Client: The target is the lasso peptide biosynthesis B2 protein from Lachnoclostridium, possibly just one domain of it: MKVFKRLQYFLKYNHHKCLTIQALYYCGVYRLCILLIPMKKLERFFGKAGLETDFKEDIMQSSYVRNVAQVVNRVSSKTPWESKCLVRALTIRRILSRHKIPTTLYLGVMKQEEELRAHAWIRCGSFYLSGGDGEGYAKVATYGTQYEM
The starting design is a 78-residue minibinder: SEEYRRQLIPIFRRFIEILEEEAAENGGSKPLREKIDYLKKAVDKIESNPDSSTELIREIGLIVFIYLIQGKDKLEQQ

Folding the sequences together gives this model.
């Protein structure tokens, strides 16, 4: 059996699978956090309130940032729960924070006819990574991450 | 920023109506009725003094956001 060759291919092509495992883990963790943690304490996962990161900042790791967004968006697209937009944004924020990549999380609400809708979206520099650009939503909160260096 | 706050007040009022409808249909609990009363007073304060209510606006906005995210996923728990 060529288990050695399969392992070699697995390691060579599995950078996305490592991200997938991280995405699954953090999506699960943040889903539980949203279900179990009081609203005031949930803010600790969002970032620094009121901080909006620079739109014109050059992203040195743009390929990595795009890969993270793709993987997390793909993983979360299969979940049925309403919280998936927030879970997805927090997961991206967490993975990128491990590499000291600053992001801005937005929370918004909208009245459409007689229904209320909530949305969360996240950007890095000029790139909106998940949830679009929030068109139509009134922002209720903004959270940024920042790092020395 | 004033336009942003004016956009939010109709949203907050609709949220209160939704909670009132839920309370009426399900014989609303005391915690729910107390929350509704708190929200009504808070939105009244925001509407009368919008420039001095920035923190309150953010608090109420987060309550609305989290309810819409969590409440729909956990209808039987609330």
């Amino acid at each position: 059996m060529k288990v050695f060759k399969r392992l070699q291919y697995f390691l060579k092509y599995n950078h996305h699978k490592c991200l997938t495992i991280q995405a699954l883990y953090y999506c699960g963790v943040y889903r539980l956090c949203i279900l179990l943690i009081p609203m005031k304490k949930l803010e600790r996962f969002f970032g620094k309130a009121g901080l909006e990161t620079d739109f014109k900042e050059d992203i040195m790791q743009s390929s990595y940032v795009r890969n993270v967004a793709q993987v997390v968006n793909r993983v979360s697209s299969k979940t049925p729960w309403e919280s998936k937009c927030l879970v997805r944004a927090l997961t991206i924020r967490r993975i990128l924070s491990r590499h000291k990549i600053p992001t801005t999380l937005y929370l918004g609400v909208m009245k459409q006819e007689e229904e209320l809708r909530a949305h969360a979206w996240i950007r890095c520099g000029s790139f909106y990574l998940s949830g679009g650009d929030g068109e139509g939503y009134a922002k209720v909160a903004t959270y940024g991450t920042q790092y020395e260096m | 920023s004033e336009e942003y706050r004016r956009q939010l007040i109709p949203i907050f009022r609709r949220f209160i109506e939704i909670l009132e409808e839920e309370a009426a249909e399900n014989g609303g609990s005391k915690p729910l009725r107390e929350k509704i009363d708190y929200l009504k007073k808070a939105v009244d304060k925001i509407e009368s003094n919008p420039d001095s209510s920035t923190e309150l606006i953010r608090e109420i906005g987060l309550i609305v956001f989290i309810y819409l995210i969590q409440g729909k996923d956990k209808l039987e728990q609330q």
Where does the binder sit, and what are your answers based on?

Consultant: On the target, the site combines strands around Leu107–Lys111, Leu116–His119 and Ala138–Ala141 with a helix and loop around Ile34–Glu43. The binder covers it mainly with helices 1 and 3. Binder Ile11, Phe65 and Leu68 meet the greasy strand residues, Arg14 pairs with target Glu114, and Gln70 hydrogen-bonds to the backbone of target Ile34. All of this is computed, not measured: the structures are predicted, and the binding calls derive from how their interfaces score.

Client: Round one, on helix 1. I'd welcome your opinion on whether Glu17→Lys pushes the affinity of the binder up or down.

Consultant: Neither direction, by the predictions, so the parent stays. Glu17 sits near target Glu114, a mild like-charge clash. Lys17 removes that clash but finds no steady partner of its own, which probably explains why so little changes.

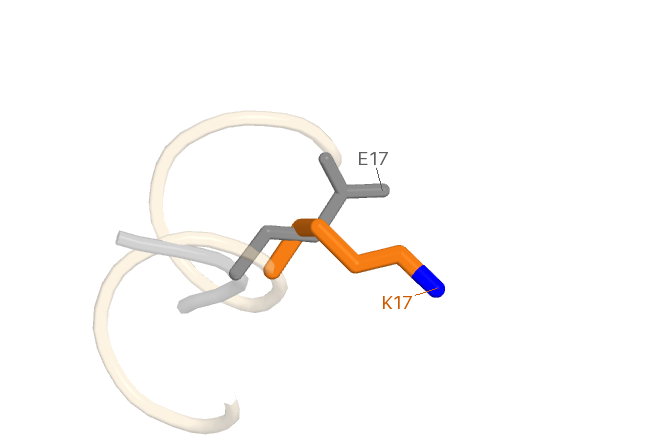
Close-up of Glu17→Lys, with the old side chain gray and the new one orange; no target residue is close enough to be drawn in blue. These views use one predicted model apiece and draw its polar contacts as dashes; the text goes by what most predictions agree on, which may be fewer bonds.

Client: Next, a pair on helices 1 and 3. Does Ile18→Tyr/Gly61→Val undermine what the parent already does well against the target?

Consultant: Yes, badly, in the predictions, and the parent stays. Ile18 packs against target Leu116, and Tyr18 loses that contact. Val61 does gain packing on target Val140, where Gly61 only grazed it, but Ile11 lets go of target Met110. Tyrosine's polar hydroxyl may suit the greasy spot poorly, though the round can't say which change does the harm.

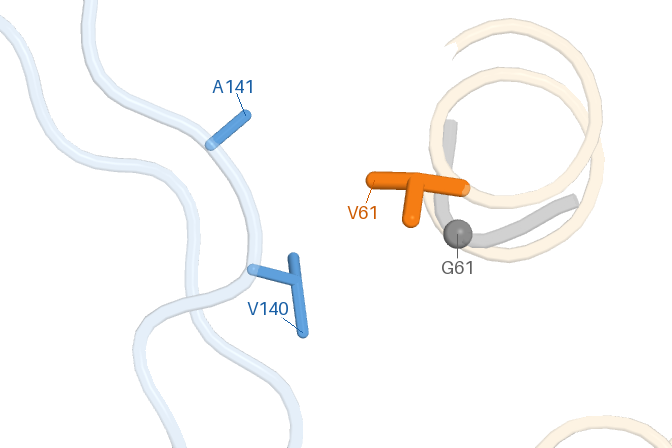
Close-up of Gly61→Val, with target Val140 and Ala141.

Client: If you tried Tyr4→Asp in the binder, near the start of helix 1, what outcome for binding would you anticipate?

Consultant: Essentially no change is predicted, and the parent stays. Tyr4 packs on target Lys139 and hydrogen-bonds to its backbone. Asp4 keeps both contacts and adds target Ala138. The aromatic ring is lost, but an acid beside a lysine is a reasonable charge match, which may balance the account.

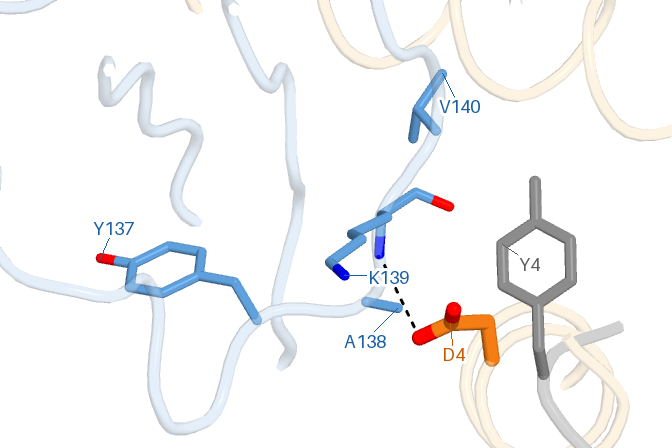
Close-up of Tyr4→Asp, with target Tyr137, Ala138, Lys139 and Val140.

Client: Now Leu8→Phe/Leu62→Met, on helices 1 and 3. Up or down for affinity?

Consultant: Up, as predicted, and both changes carry forward into a new parent. Leu8 packs only on target Ala138, whereas Phe8 reaches Val109, Ala138 and Val140. Met62 settles on target Leu107, which Leu62 merely brushed. Larger greasy side chains probably cover this greasy patch better, but the two changes came together, so neither can claim the gain.

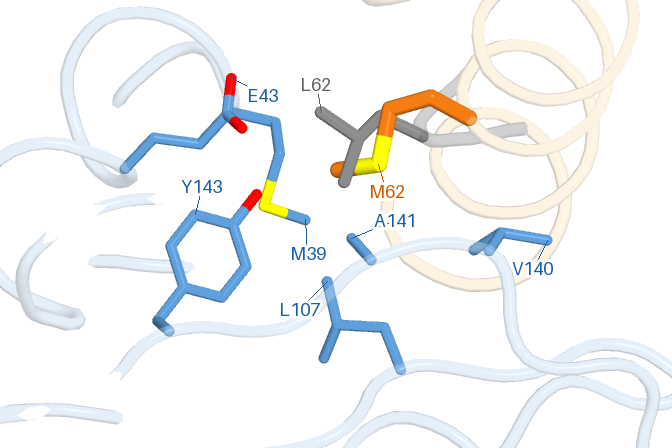
Close-up of Leu62→Met, with target Met39, Glu43, Leu107, Val140, Ala141 and Tyr143.

Client: On that new parent, does Gln7→Arg in helix 1 undermine what already works?

Consultant: No, it's predicted to keep pace, without improving on the parent, which stays. Gln7 packs on target Ala138. Arg7 gives that up and hydrogen-bonds to the backbone of target Gly136 instead. One modest contact seems to replace another.

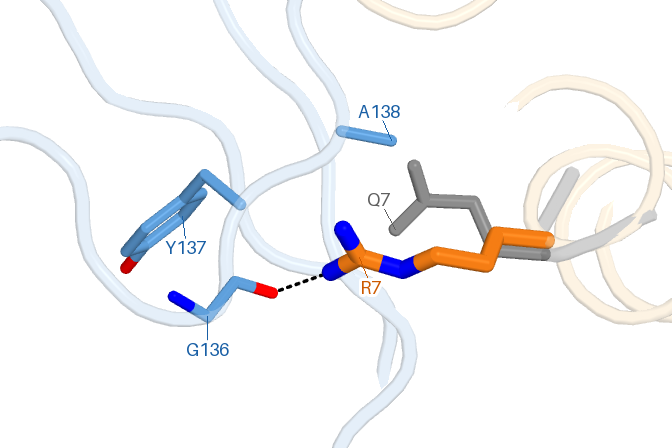
Close-up of Gln7→Arg, with target Gly136, Tyr137 and Ala138.

Client: If you tried Ile69→Val, on helix 3, what would you anticipate?

Consultant: No real change, according to the predictions; the parent stays. Ile69 packs on target Met39, Ser83 and Ala118, while the shorter Val69 holds only Met39. Phe65 picks up target Leu86, which may help to offset the loss.

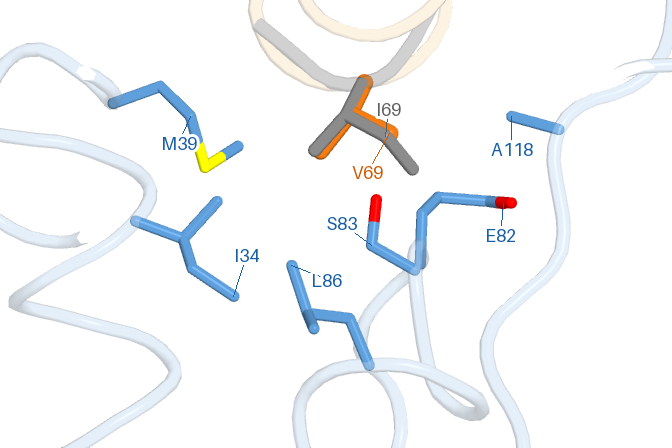
Close-up of Ile69→Val, with target Ile34, Met39, Glu82, Ser83, Leu86 and Ala118.

Client: Does Ile18→Thr/Leu68→Phe, on helices 1 and 3, push affinity up or down?

Consultant: Neither, it's predicted, so the parent stays. Thr18 hardly reaches target Leu116, which Ile18 packs against. Phe68 keeps Leu116 but drops target Arg117 and Ala118. Against that, Arg58 gains a hydrogen bond to target Tyr143, perhaps enough to even things out.

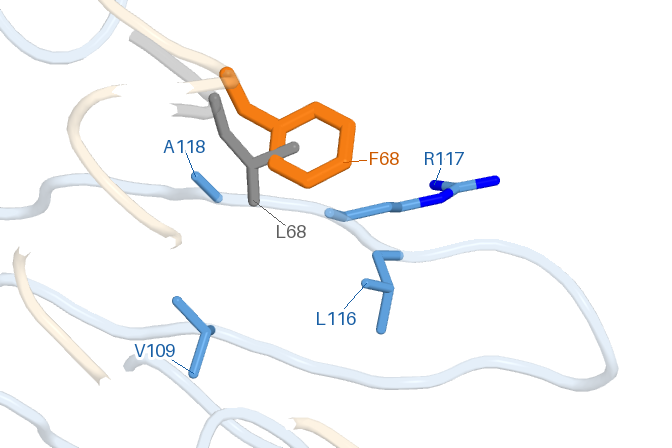
Close-up of Leu68→Phe, with target Val109, Leu116, Arg117 and Ala118.

Client: And Ile18→Phe/Phe65→Leu, on the same two helices? Does it undermine the parent?

Consultant: No, the prediction is a draw, and the parent stays. Phe18 keeps the packing on target Leu116. Leu65 loses target Met39 but holds Leu107, Val109 and Ala118, and adds Val140. Swapping one greasy side chain for another likely preserves the character of the contact.

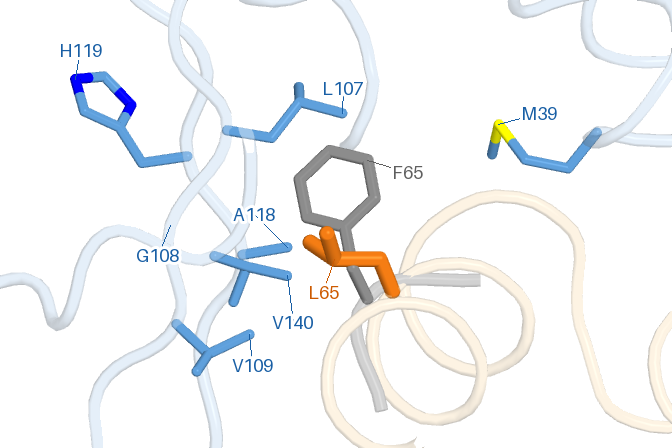
Close-up of Phe65→Leu, with target Met39, Leu107, Gly108, Val109, Ala118, His119 and Val140.

Client: What outcome would you anticipate for Pro10→Trp, on helix 1?

Consultant: Essentially none is predicted, and the parent stays. Pro10 only grazes target Lys111, and despite its size Trp10 does no more. A bulky ring presumably adds little where it finds no surface to cover.

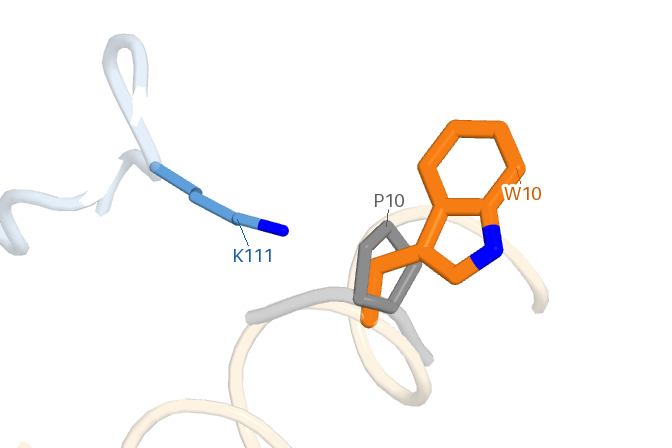
Close-up of Pro10→Trp, with target Lys111.

Client: Then Ile69→Glu/Gln77→Lys, on helices 3 and 4. Up or down?

Consultant: Neither, in the predictions; the parent stays. Glu69 keeps target Ala118 but loses Met39 and Ser83, and residue 77 touches nothing steadily before or after. Position 69 may be open enough to accept a charge, since the lost packing costs so little here.

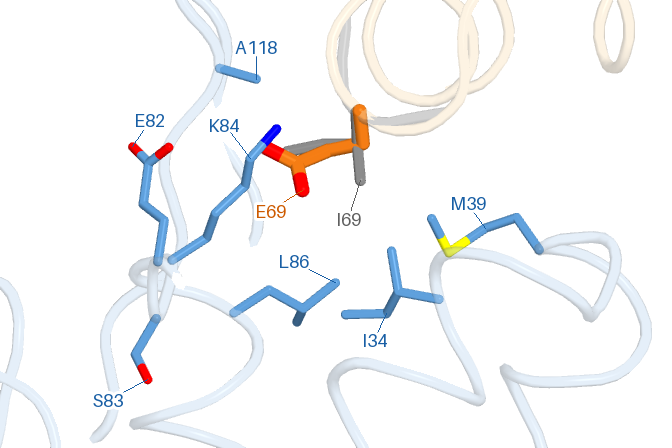
Close-up of Ile69→Glu, with target Ile34, Met39, Glu82, Ser83, Lys84, Leu86 and Ala118.

Client: Does Ile11→Lys/Gln70→Ser, on helices 1 and 3, undermine the parent?

Consultant: Yes, severely, by the predictions, so the parent stays. Lys11 still packs on target Val109 and Met110, but it puts a charge among greasy residues, with target Lys111 close by. In the parent, Gln70 hydrogen-bonds to the backbone of target Ile34, Ile37 and Met39; Ser70 barely touches Ile34. Either loss could matter, and the round doesn't separate them.

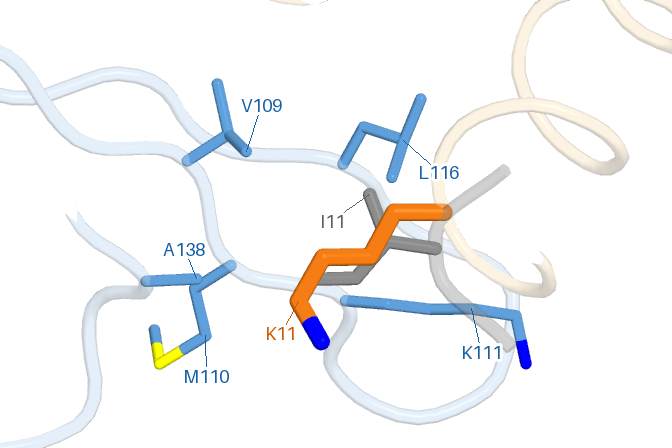
Close-up of Ile11→Lys, with target Val109, Met110, Lys111, Leu116 and Ala138.

Client: If you tried Phe65→Glu/Leu68→Glu, both on helix 3, what would you expect?

Consultant: A steep decline, as modelled, and the parent stays. Phe65 packs on target Met39, Leu107, Val109 and Ala118, and Leu68 on Leu116, Arg117 and Ala118. Glu65 gains a hydrogen bond to the backbone of target His119, but Glu68 makes only glancing contacts, and the whole binder shifts on the target. Two acids in a greasy patch are the likely trouble, though their shares can't be told apart.

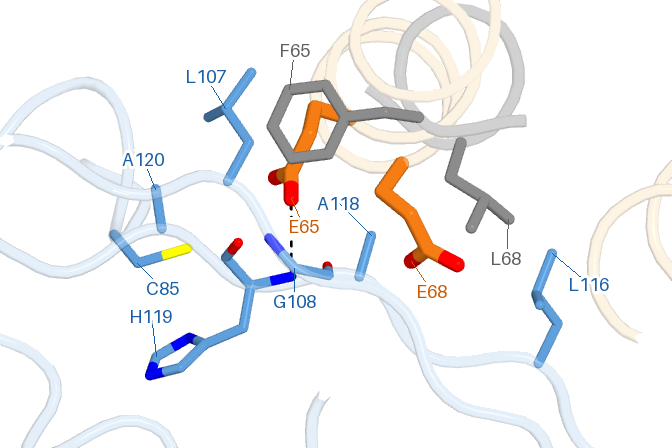
Close-up of Phe65→Glu/Leu68→Glu, with target Cys85, Leu107, Gly108, Leu116, Ala118, His119 and Ala120.

Client: How about Phe15→Ala/Ile69→Tyr, on helices 1 and 3? Up or down?

Consultant: Neither, it's predicted, and the parent stays. Phe15 packs on target Leu116, which Ala15 scarcely reaches. Tyr69 leaves Met39, Ser83 and Ala118 for target Ile34, Cys85 and Leu86, with a hydrogen bond to the backbone of Leu86. The new contacts may simply pay for the old ones.

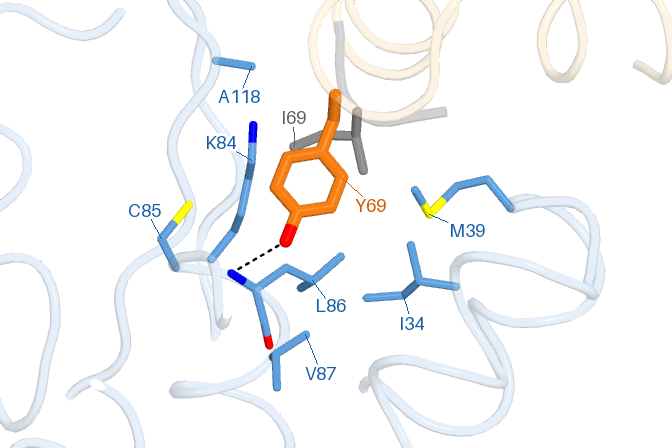
Close-up of Ile69→Tyr, with target Ile34, Met39, Lys84, Cys85, Leu86, Val87 and Ala118.

Client: Does Ile66→Phe, on helix 3, undermine the parent?

Consultant: No, it's expected to hold level, and the parent stays. Ile66 packs on target Met39, and so does Phe66. The ring is bigger but finds no further partner, which probably explains the flat result.

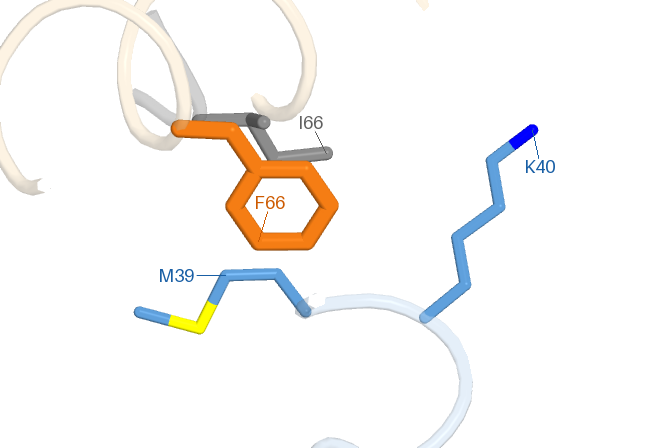
Close-up of Ile66→Phe, with target Met39 and Lys40.

Client: And Phe15→Ala on its own, on helix 1? What outcome would you anticipate?

Consultant: An improvement, the predictions say, and Ala15 carries forward into a new parent. That's surprising, because the packing of Phe15 on target Leu116 all but vanishes. Lys74 gains target Leu36, and Gln78 gains Pro38 and a hydrogen bond to the backbone of Lys40, but these contacts don't clearly explain why a smaller residue at 15 helps. Since the same change paired with Tyr69 only drew level, Tyr69 probably cancels the benefit.

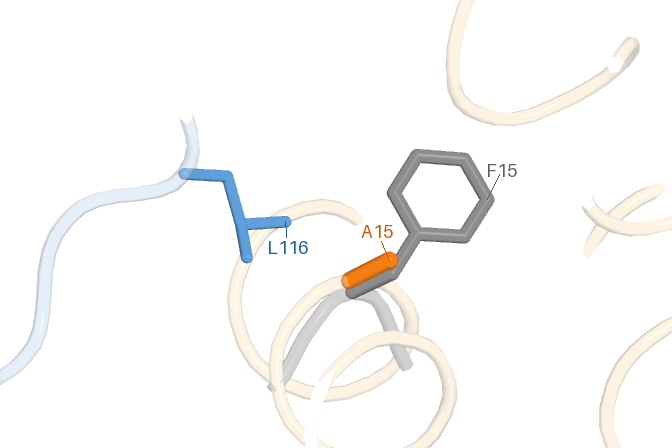
Close-up of Phe15→Ala, with target Leu116.

Client: On this parent, does Arg14→Gln, in helix 1, push affinity up or down?

Consultant: Neither way, by prediction; the parent stays. Arg14 packs on target Lys111, Glu114 and Leu116, hydrogen-bonds to the backbone of Glu114 and forms a salt bridge with it. Gln14 loses only the salt bridge, so that charge pair seems to contribute little here.

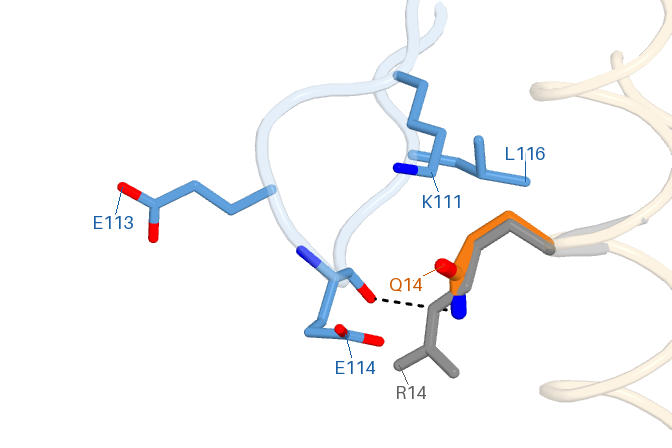
Close-up of Arg14→Gln, with target Lys111, Glu113, Glu114 and Leu116.

Client: Last, Leu68→Asn/Ile69→Phe, neighbours on helix 3. Does it undermine the parent?

Consultant: Yes, it's predicted to bind worse, and the parent stays. Asn68 keeps target Leu116 and Ala118 but loses Arg117. Phe69 trades Met39 and Glu82 for Cys85 and Leu86. A polar side chain at 68 probably suits the greasy surroundings poorly, but Phe69 may share the blame.

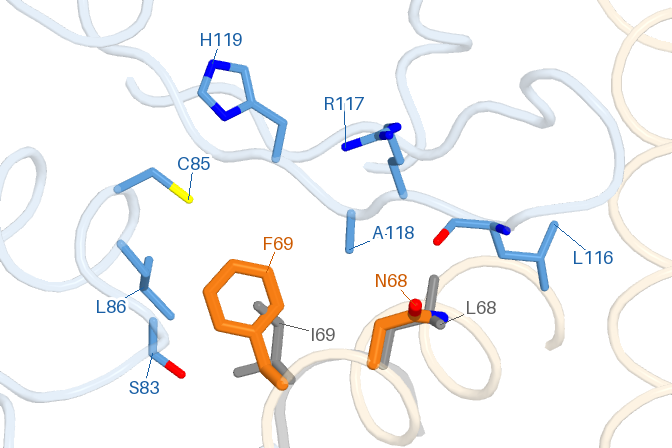
Close-up of Leu68→Asn/Ile69→Phe, with target Ser83, Cys85, Leu86, Leu116, Arg117, Ala118 and His119.

Client: So which design comes out best?

Consultant: The parent from the Phe15→Ala round. It differs from the start by Leu8→Phe, Leu62→Met and Phe15→Ala, and is predicted to bind better than the start: SEEYRRQFIPIFRRAIEILEEEAAENGGSKPLREKIDYLKKAVDKIESNPDSSTELIREIGMIVFIYLIQGKDKLEQQ

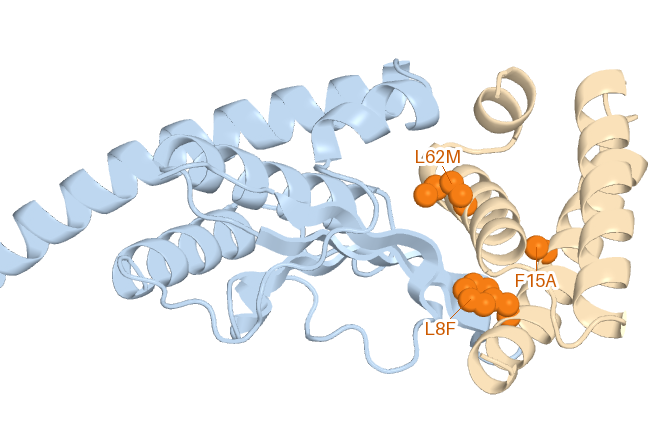
The whole final complex, target pale blue and binder pale orange, with the side chains that differ from the start as orange spheres.

Client: What does this target want from a binder, then?

Consultant: Above all, the predictions favor a greasy core. Positions 8, 11, 62, 65 and 68 face target Leu107, Val109, Leu116, Ala118 and Val140, and need hydrophobic side chains. Phe8 and Met62 arrived together with a gain, while Leu65 and Phe68 held level in their pairs. Avoid charge here: Lys11 and the Glu65/Glu68 pair each came with a steep predicted loss, though Lys11 had Ser70 beside it. Asn68 is doubtful too.

Around that core, keep Gln70, whose side chain can hold the backbone at target Ile34–Met39; the one shorter replacement, Ser70, sat in a failing pair. At 14, a long polar side chain that reaches the backbone of target Glu114 seems enough, charged or not. Positions 4 and 7 accept polar side chains that bond to the target's backbone.

Small is better at 15, where alanine alone brought a predicted gain. Position 69 tolerates Val, and Glu in a pair, but the larger rings gave no benefit, so Ile is a sensible default. Position 18 accepts Thr or Phe in pairs, while Tyr18 with Val61 is a combination to avoid. Changes at 10, 17 and 66 made little predicted difference, so effort is better spent on the core.